# Reading a minibinder's interface with ZapC

The surface covered here combines aromatic side chains near the target's N-terminus with a helical stretch bearing both hydrophobic and acidic residues. It belongs to a ZapC C-terminal domain-containing cell-division protein from Pasteurellaceae, and the binder is a 94-residue helical minibinder. Every structure and outcome below is computed, and none is measured in a laboratory.

Target sequence: MNGFFYWTYDNTADCLMLCSETTNRKIRTALQGSMLNPSAYAATECEADEFIFYTQIEELIEHCDLIMPQQRELLAYTAVAARTFLLPTQPKSWFFETTESDGPHAAQPYPYLVQTRLKQTQQVISLLSFAGDDTVADCLLLEEELNLPGLQLKFGQPLRIFVNRLQYLAAADYASEPYWQQQSA

Starting binder: DDADERAELIFALLVYAFRALRALGGLSDEEAMELLRFYARKLFDDDDDDDDDDDDDEELDEFVDSAYQFLLREMPHAGSLRELKRDFMRYVER

Modelled complex:
Amino acid sequence: MNGFFYWTYDNTADCLMLCSETTNRKIRTALQGSMLNPSAYAATECEADEFIFYTQIEELIEHCDLIMPQQRELLAYTAVAARTFLLPTQPKSWFFETTESDGPHAAQPYPYLVQTRLKQTQQVISLLSFAGDDTVADCLLLEEELNLPGLQLKFGQPLRIFVNRLQYLAAADYASEPYWQQQSA
Amino acid sequence: DDADERAELIFALLVYAFRALRALGGLSDEEAMELLRFYARKLFDDDDDDDDDDDDDEELDEFVDSAYQFLLREMPHAGSLRELKRDFMRYVER
Repeated sequence: MNGFFYWTYDNTADCLMLCSETTNRKIRTALQGSMLNPSAYAATECEADEFIFYTQIEELIEHCDLIMPQQRELLAYTAVAARTFLLPTQPKSWFFETTESDGPHAAQPYPYLVQTRLKQTQQVISLLSFAGDDTVADCLLLEEELNLPGLQLKFGQPLRIFVNRLQYLAAADYASEPYWQQQSA
Repeated sequence: DDADERAELIFALLVYAFRALRALGGLSDEEAMELLRFYARKLFDDDDDDDDDDDDDEELDEFVDSAYQFLLREMPHAGSLRELKRDFMRYVER
């Protein structure tokens, strides 16, 4: 290996991990072996643009009240790894309501925060979208869990979903109180 | 513009290095700067055929070193990454 950081699959923990060659320490992702494409099983050097995407994720989520501080790194590393190593699957969208507004909005650059709604219960499900195209988004779950027939996910685990099931989260739903509001008093 | 894009890419890389140091541990400041130079070179010198100009590599290394020192001074006092990024972009806009 010729770099400082590598992705490696850990059989004992059953997850993809970011590993430092210099310290032998590892950072977990939420990606289990069943979620990974075959390239994840060879040790793979991190690319510099992966670190840039990591920082974009952190900037997006640092003020998001839906994400606890101790979950931010897991989510960011998982999103970075998922761009490269996620096994492509068919979207599992039939559980979720179609949006009634202007339809799909796939033109915004990744990453972004979205929500969808379960047809059966009307529960709102928050997601981080990290990749996709005009029709399909690759997302990570921002809820503690999602348990549906044939779909059982924990926080940070991937869900592929049609864009027409998604609605952008309003800034007020995840923004911390901004510094200028604190100064108006 | 291209200079602003380059500076934003370096900022993103440096933030990752600071996060990685906390999560993985064990790197000195010198080791962290070496890591940053390594990945910055991979990011911008990805083409192996254009020029063997050492001046370009030295300029990038100097920029990375300066940016790292900026982050050492400013990150403990920043309220957010967005605020820190704004200050960084002003710092490099000379």

All mutations are in the binder. Each round is built on, and compared with, the best design so far.

## Round 1

Binder A23 touches target I27, and K85 forms a salt bridge with target E59. Is the A23->S, K85->R variant worth pursuing?

Not for binding, which is predicted to be about unchanged, so the starting design stays. S23 adds a hydrogen bond to target E73, and R85 preserves the bridge, probably because the charge is conserved.

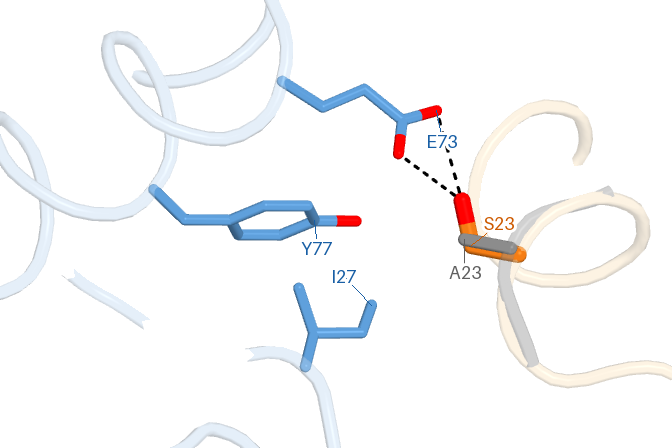
A23->S near target I27, E73 and Y77, with the old side chain gray, the new one orange and target residues blue. Dashes in these pictures mark polar contacts in a single prediction; the description keeps to bonds found in a majority of the models.

## Round 2

Binder Y16 nestles among target F5, F51, Y54 and Y77, K42 pairs with target E45, and L43 meets target A48 and I52. Would Y16->E, K42->R and L43->N strengthen the grip?

No, the predicted grip is far weaker, and no reliable complex emerges. Placing a charge and an amide against hydrophobic surface is probably costly.

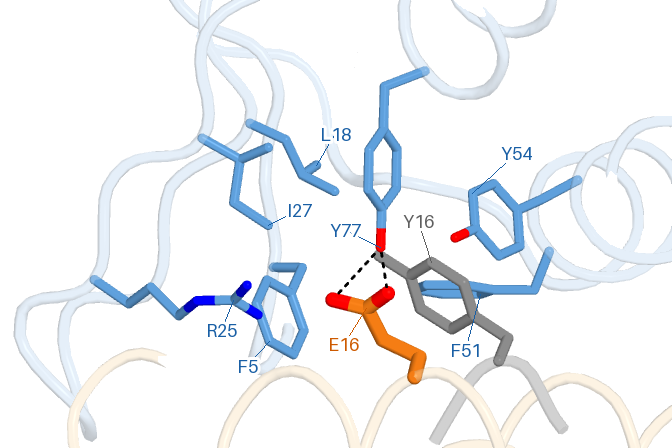
Y16->E beside target F5, F51, Y54 and Y77.

## Round 3

Binder L13 rests against target F51, F38 against target G3 and F4, and K85 pairs with target E59. Do L13->I, F38->T and K85->F gain affinity?

No, predicted affinity drops sharply, and the binder's placement becomes uncertain. The lost salt bridge, the lost ring or the branching close to the helix backbone could each contribute.

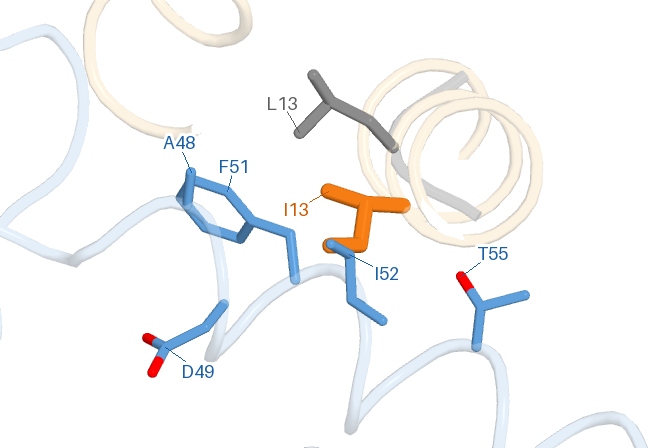
L13->I, laid onto the earlier pose, near target A48, F51 and I52.

## Round 4

Binder Y16 sits in the target's aromatic cluster, G26 grazes target T23, and L35 touches target F4 and F5. Is the variant with Y16->M, G26->H and L35->W worth pursuing?

No, it is predicted to bind worse. H26 reaches T23 and W35 keeps leucine's partners, but M16 loses target F5. Methionine may fill the cluster less well than a ring.

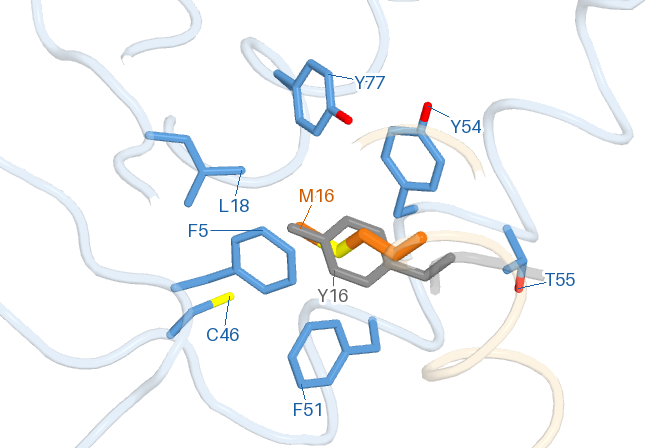
M16 replacing Y16 near target F5, F51, Y54 and Y77.

## Round 5

Binder L24 contacts target F5, R25, K26 and I27, L27 touches target T22, and L35 meets target F4 and F5. Would L24->F, L27->I and L35->F tighten the hold?

Yes, modelled binding strengthens, and all three mutations carry forward. F24 trades target K26 for S20, I27 makes only slight contact, and F35 also reaches target F51. The added rings plausibly cover the surface more fully.

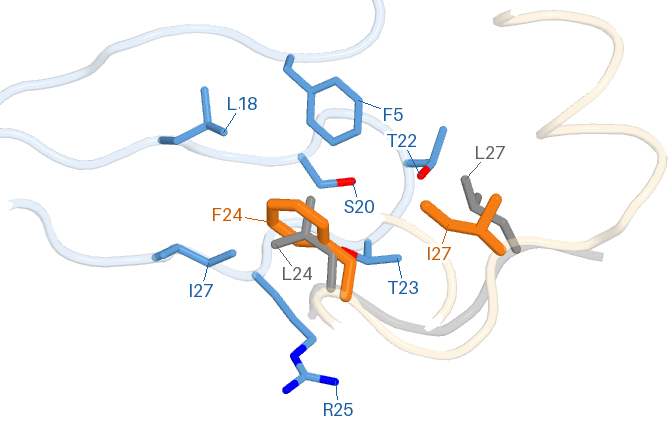
L24->F and L27->I near target F5, S20, T22 and R25.

## Round 6

Binder A12 lies against target I52 and T55, F38 against target F4, and K85 pairs with target E59. Do A12->G, F38->H and K85->R raise affinity?

Yes, predicted affinity improves, making this the best design so far. G12 keeps only its backbone hydrogen bond to T55, H38 and R85 retain their partners, and binder L13 now reaches target A48. Glycine may let the helices settle closer, though no mutation is tested alone.

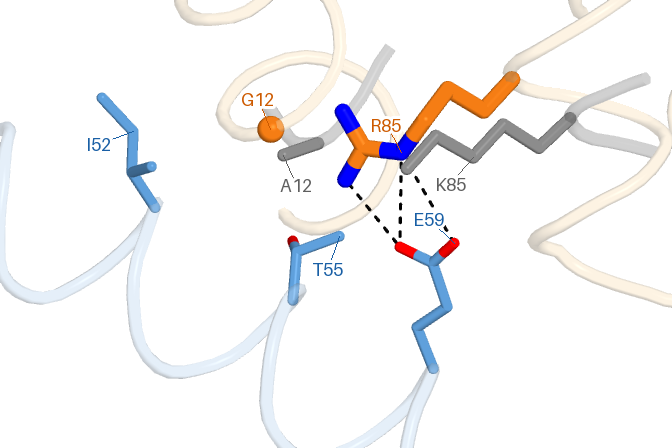
A12->G and K85->R with target I52, T55 and E59.

## Round 7

Binder L9 and L43 both touch target I52, L43 also meets target A48, and R85 pairs with target E59. Is combining L9->P, L43->F and R85->L worthwhile?

No, predicted binding is far worse, with no dependable arrangement of the chains. Proline may disrupt the first helix, phenylalanine may crowd its site, and leucine cannot form a salt bridge.

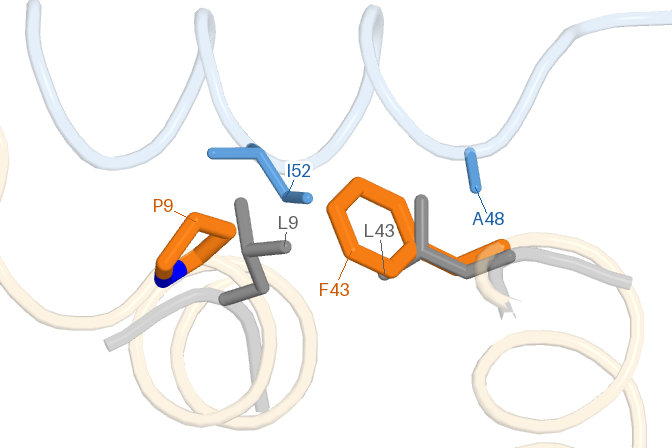
L43->F and L9->P, laid onto the earlier pose, beside target A48 and I52.

## Round 8

Binder L13 touches target A48, F51 and I52, F35 meets target F4, F5 and F51, and S80 skims target E62 and H63. Would L13->M, F35->W and S80->D strengthen the grip?

No, the computed grip weakens. W35 keeps its partners, but M13 retains only F51. D80 hydrogen-bonds to H63 yet brings negative charge near E62, which likely repels it.

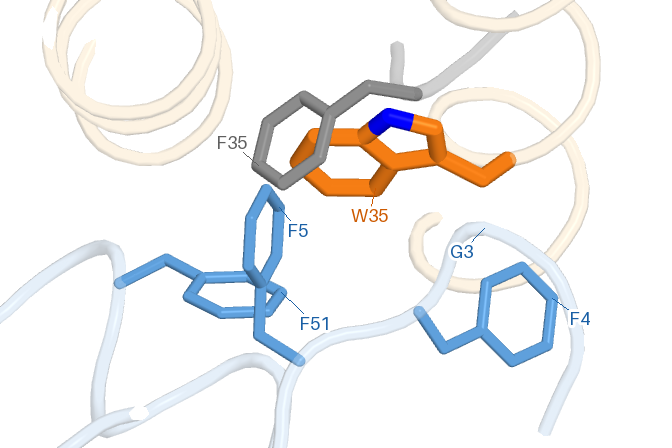
F35->W among target G3, F4, F5 and F51.

## Round 9

Binder F35 and Y39 share target F4 and F51, while A78 has no lasting target contact. Do F35->Q, Y39->H and A78->V improve affinity?

No, they greatly reduce predicted affinity. Q35 loses target F5 and F51, H39 loses target A48, and V78 finds no partner. More polar side chains probably cover this hydrophobic patch poorly.

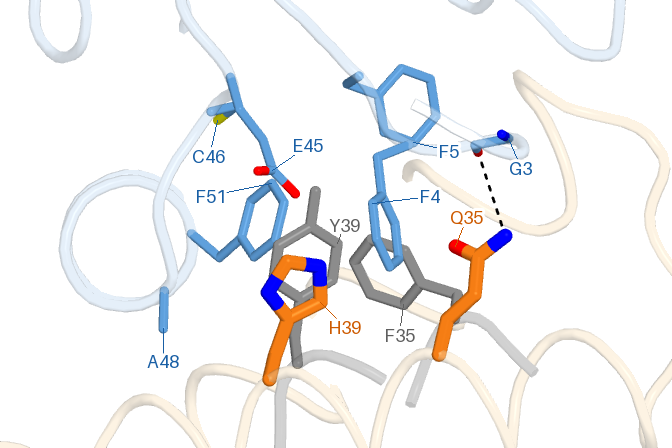
Y39->H and F35->Q near target F4, F5, A48 and F51.

## Round 10

Binder R19 brushes target Y54 and E58, A78 has no steady partner, and G79 grazes target H63. Is the R19->Q, A78->L, G79->A variant worth pursuing?

No, it is expected to bind far worse. Q19 brushes the same residues, and neither L78 nor A79 holds a contact. These small shifts do not explain the drop, though losing positive charge near E58 or loop flexibility might matter.

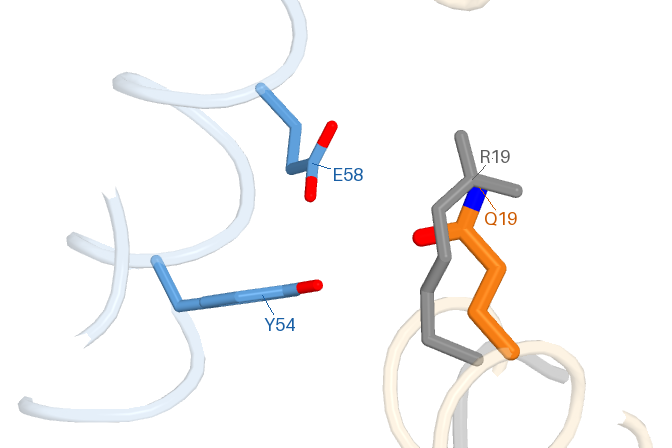
R19->Q beside target Y54 and E58.

## Round 11

Binder F35 meets the target's phenylalanines, L43 touches target A48 and I52, and R82's backbone hydrogen-bonds to target E62. Would F35->L, L43->A and R82->A tighten binding?

No, modelled binding is much weaker. L35 keeps only target F4, A43 hardly reaches A48, and A82 touches target E59 instead of bonding to E62. Lost hydrophobic packing seems to outweigh hydrogen bonds gained elsewhere.

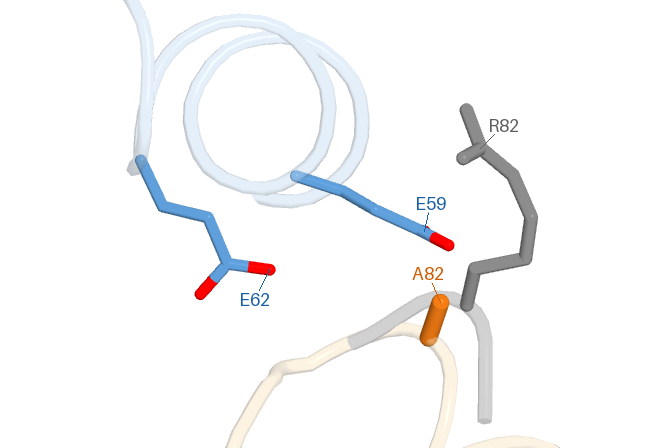
R82->A near target E59 and E62.

## Round 12

Binder L13 contacts target A48, F51 and I52, while L81 lies along target E58, E59 and E62. Do L13->A and L81->H gain affinity?

No, predicted affinity falls steeply, and the complex cannot be placed with confidence. Alanine likely leaves a gap, and histidine may fit poorly along the glutamates.

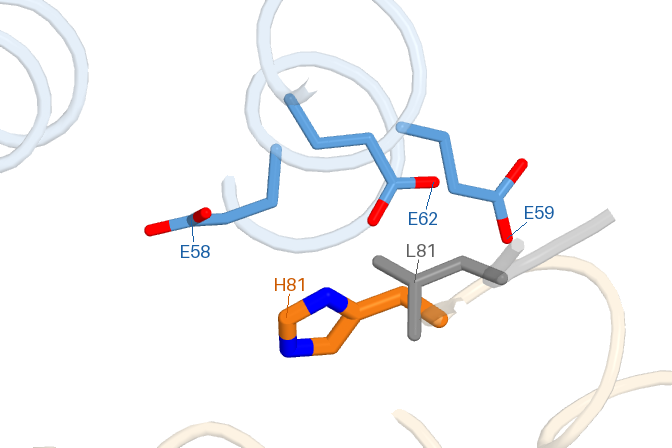
L81->H beside target E58, E59 and E62.

## Round 13

Binder A20 just reaches target F5, and Y39 touches target F4, A48 and F51. Is the A20->M, Y39->F variant worth pursuing?

No, it is predicted to bind worse. M20 engages F5 and F39 adds target E47, so the contacts offer no explanation. The missing hydroxyl or crowding by methionine could be responsible.

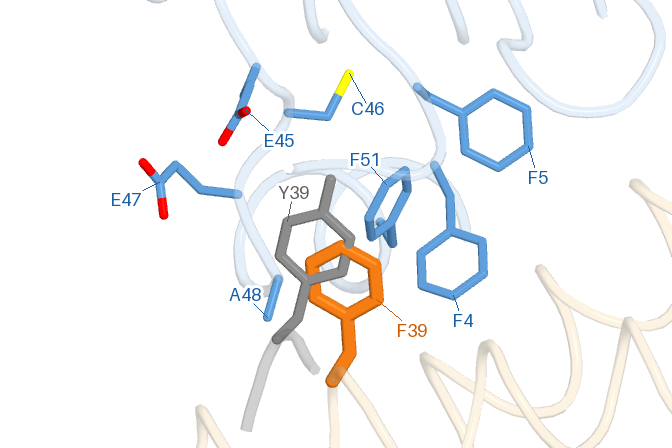
Y39->F near target F4, E47, A48 and F51.

## Round 14

Binder E34 and Y39 both touch target F4, Y39 also meets target A48 and F51, and R85 pairs with target E59. Would E34->D, Y39->R and R85->K strengthen the grip?

No, the predicted grip is far weaker, and no trustworthy pose appears. Lysine served at position 85 earlier, so suspicion falls more on arginine entering a hydrophobic patch.

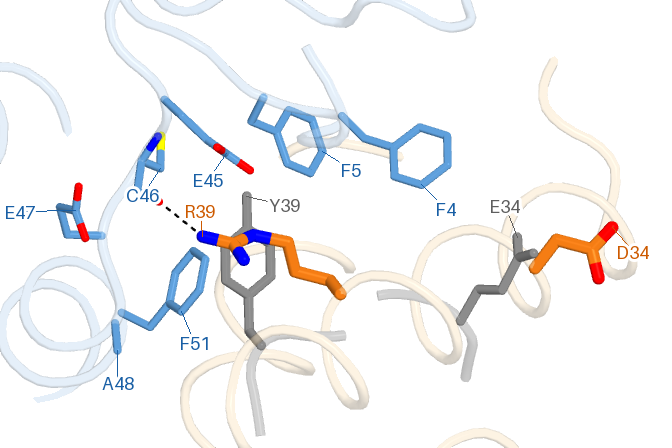
Y39->R and E34->D near target F4, F5, A48 and F51.

## Round 15

Binder L9 rests against target I52, and A23 skims target R25 and E73. Are L9->K and A23->S a gain for affinity?

Yes, computed affinity improves, and both join the best design so far. K9 still touches I52, while S23 has no steady partner. Binder H38 gains a hydrogen bond to target E45, and Y39 one to the backbone of target F5, although Y16 and F24 lose contact with F5. Lysine may suit the acidic surroundings while packing through its hydrocarbon stem.

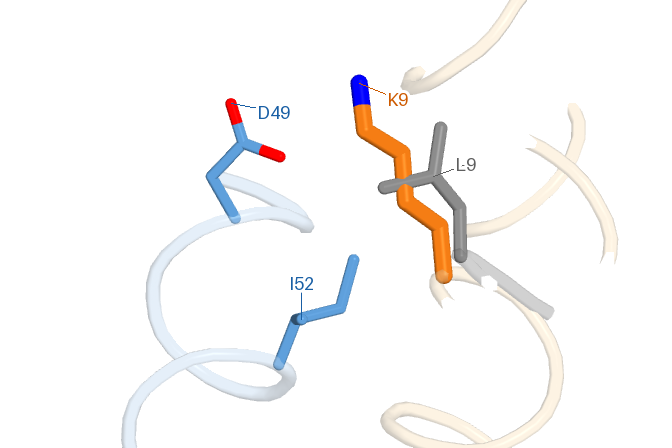
L9->K beside target D49 and I52.

## Round 16

Neither binder E8 nor D52 holds a target contact. Is the E8->N, D52->A variant worth pursuing?

Not for binding, which is predicted to stay roughly level, so neither mutation is kept. The replacements also lack partners, which likely explains their small effect.

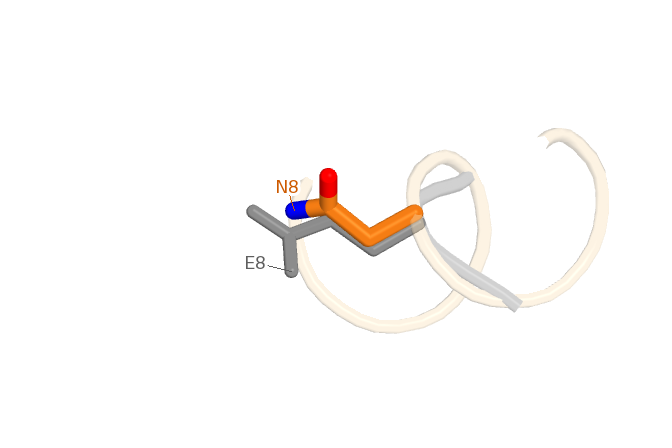
E8->N, with no target residue close enough to draw.

## Round 17

Binder F24 touches target R25, Y39 spans target F4, F5, A48 and F51, and R82 meets target E59. Would F24->W, Y39->A and R82->W tighten the hold?

No, the modelled hold weakens. W24 adds target F5, S20 and I27, and W82 adds target Y179 and W180, but A39 scarcely reaches A48 and binder H38 loses its partners. Extra contact at the edges apparently cannot replace the tyrosine.

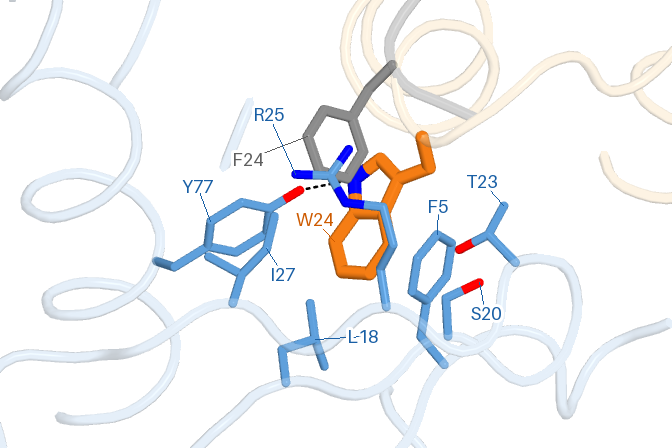
F24->W near target F5, S20, R25 and I27, with the old binder laid onto the new pose.

## Round 18

Binder E8 has no steady partner, while Y39 touches target F4, A48 and F51 and bonds to the backbone of target F5. Do E8->N and Y39->Q improve affinity?

No, they reduce predicted affinity. Q39 hydrogen-bonds to the backbone of A48 but loses F4 and F5. Since E8->N was tolerated in round 16, losing the tyrosine is the likelier cause.

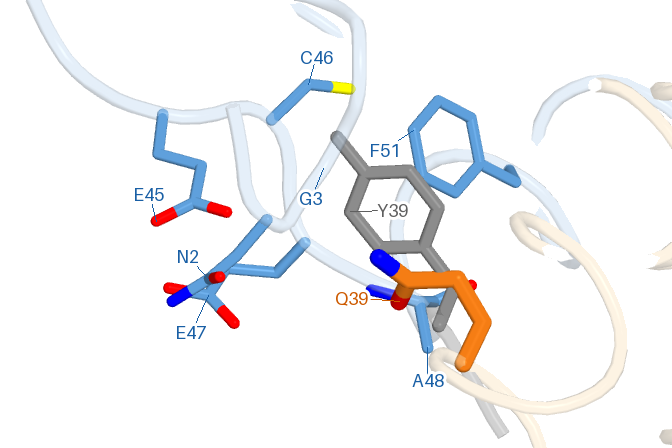
Y39->Q near target E47, A48 and F51.

## What this target wants

The best design overall comes from round 15 and carries L9->K, A12->G, A23->S, L24->F, L27->I, L35->F, F38->H and K85->R. It has a confidently modelled interface and is predicted to bind far better than the start.

Final binder: DDADERAEKIFGLLVYAFRALRSFGGISDEEAMEFLRHYARKLFDDDDDDDDDDDDDEELDEFVDSAYQFLLREMPHAGSLRELRRDFMRYVER

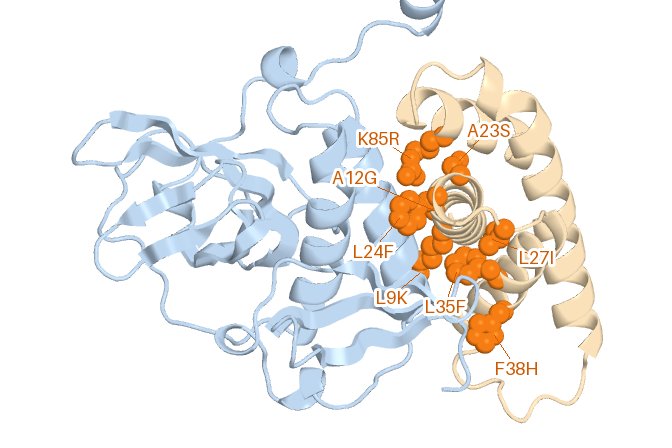
The final complex, with the target pale blue, the binder pale orange and side chains that differ from the start as orange spheres.

Because mutations come in groups, preferences at single positions are inferences. The predictions favor a hydrophobic center, with binder Y16, F35 and Y39 against the target's aromatic residues, especially F51, and leucines 13 and 43 over target A48 and I52. Every variant replacing L13, Y16, Y39 or L43 fares worse. Position 12, facing target T55, appears to suit a tiny residue.

Around that center, the predictions favor partners for the target's glutamates: binder H38 and K42 at E45, a positive side chain at position 85 for E59, and L81 lying along E58, E59 and E62. They argue against shrinking the central side chains or making them more polar, putting proline in the first helix, and adding negative charge near target E62.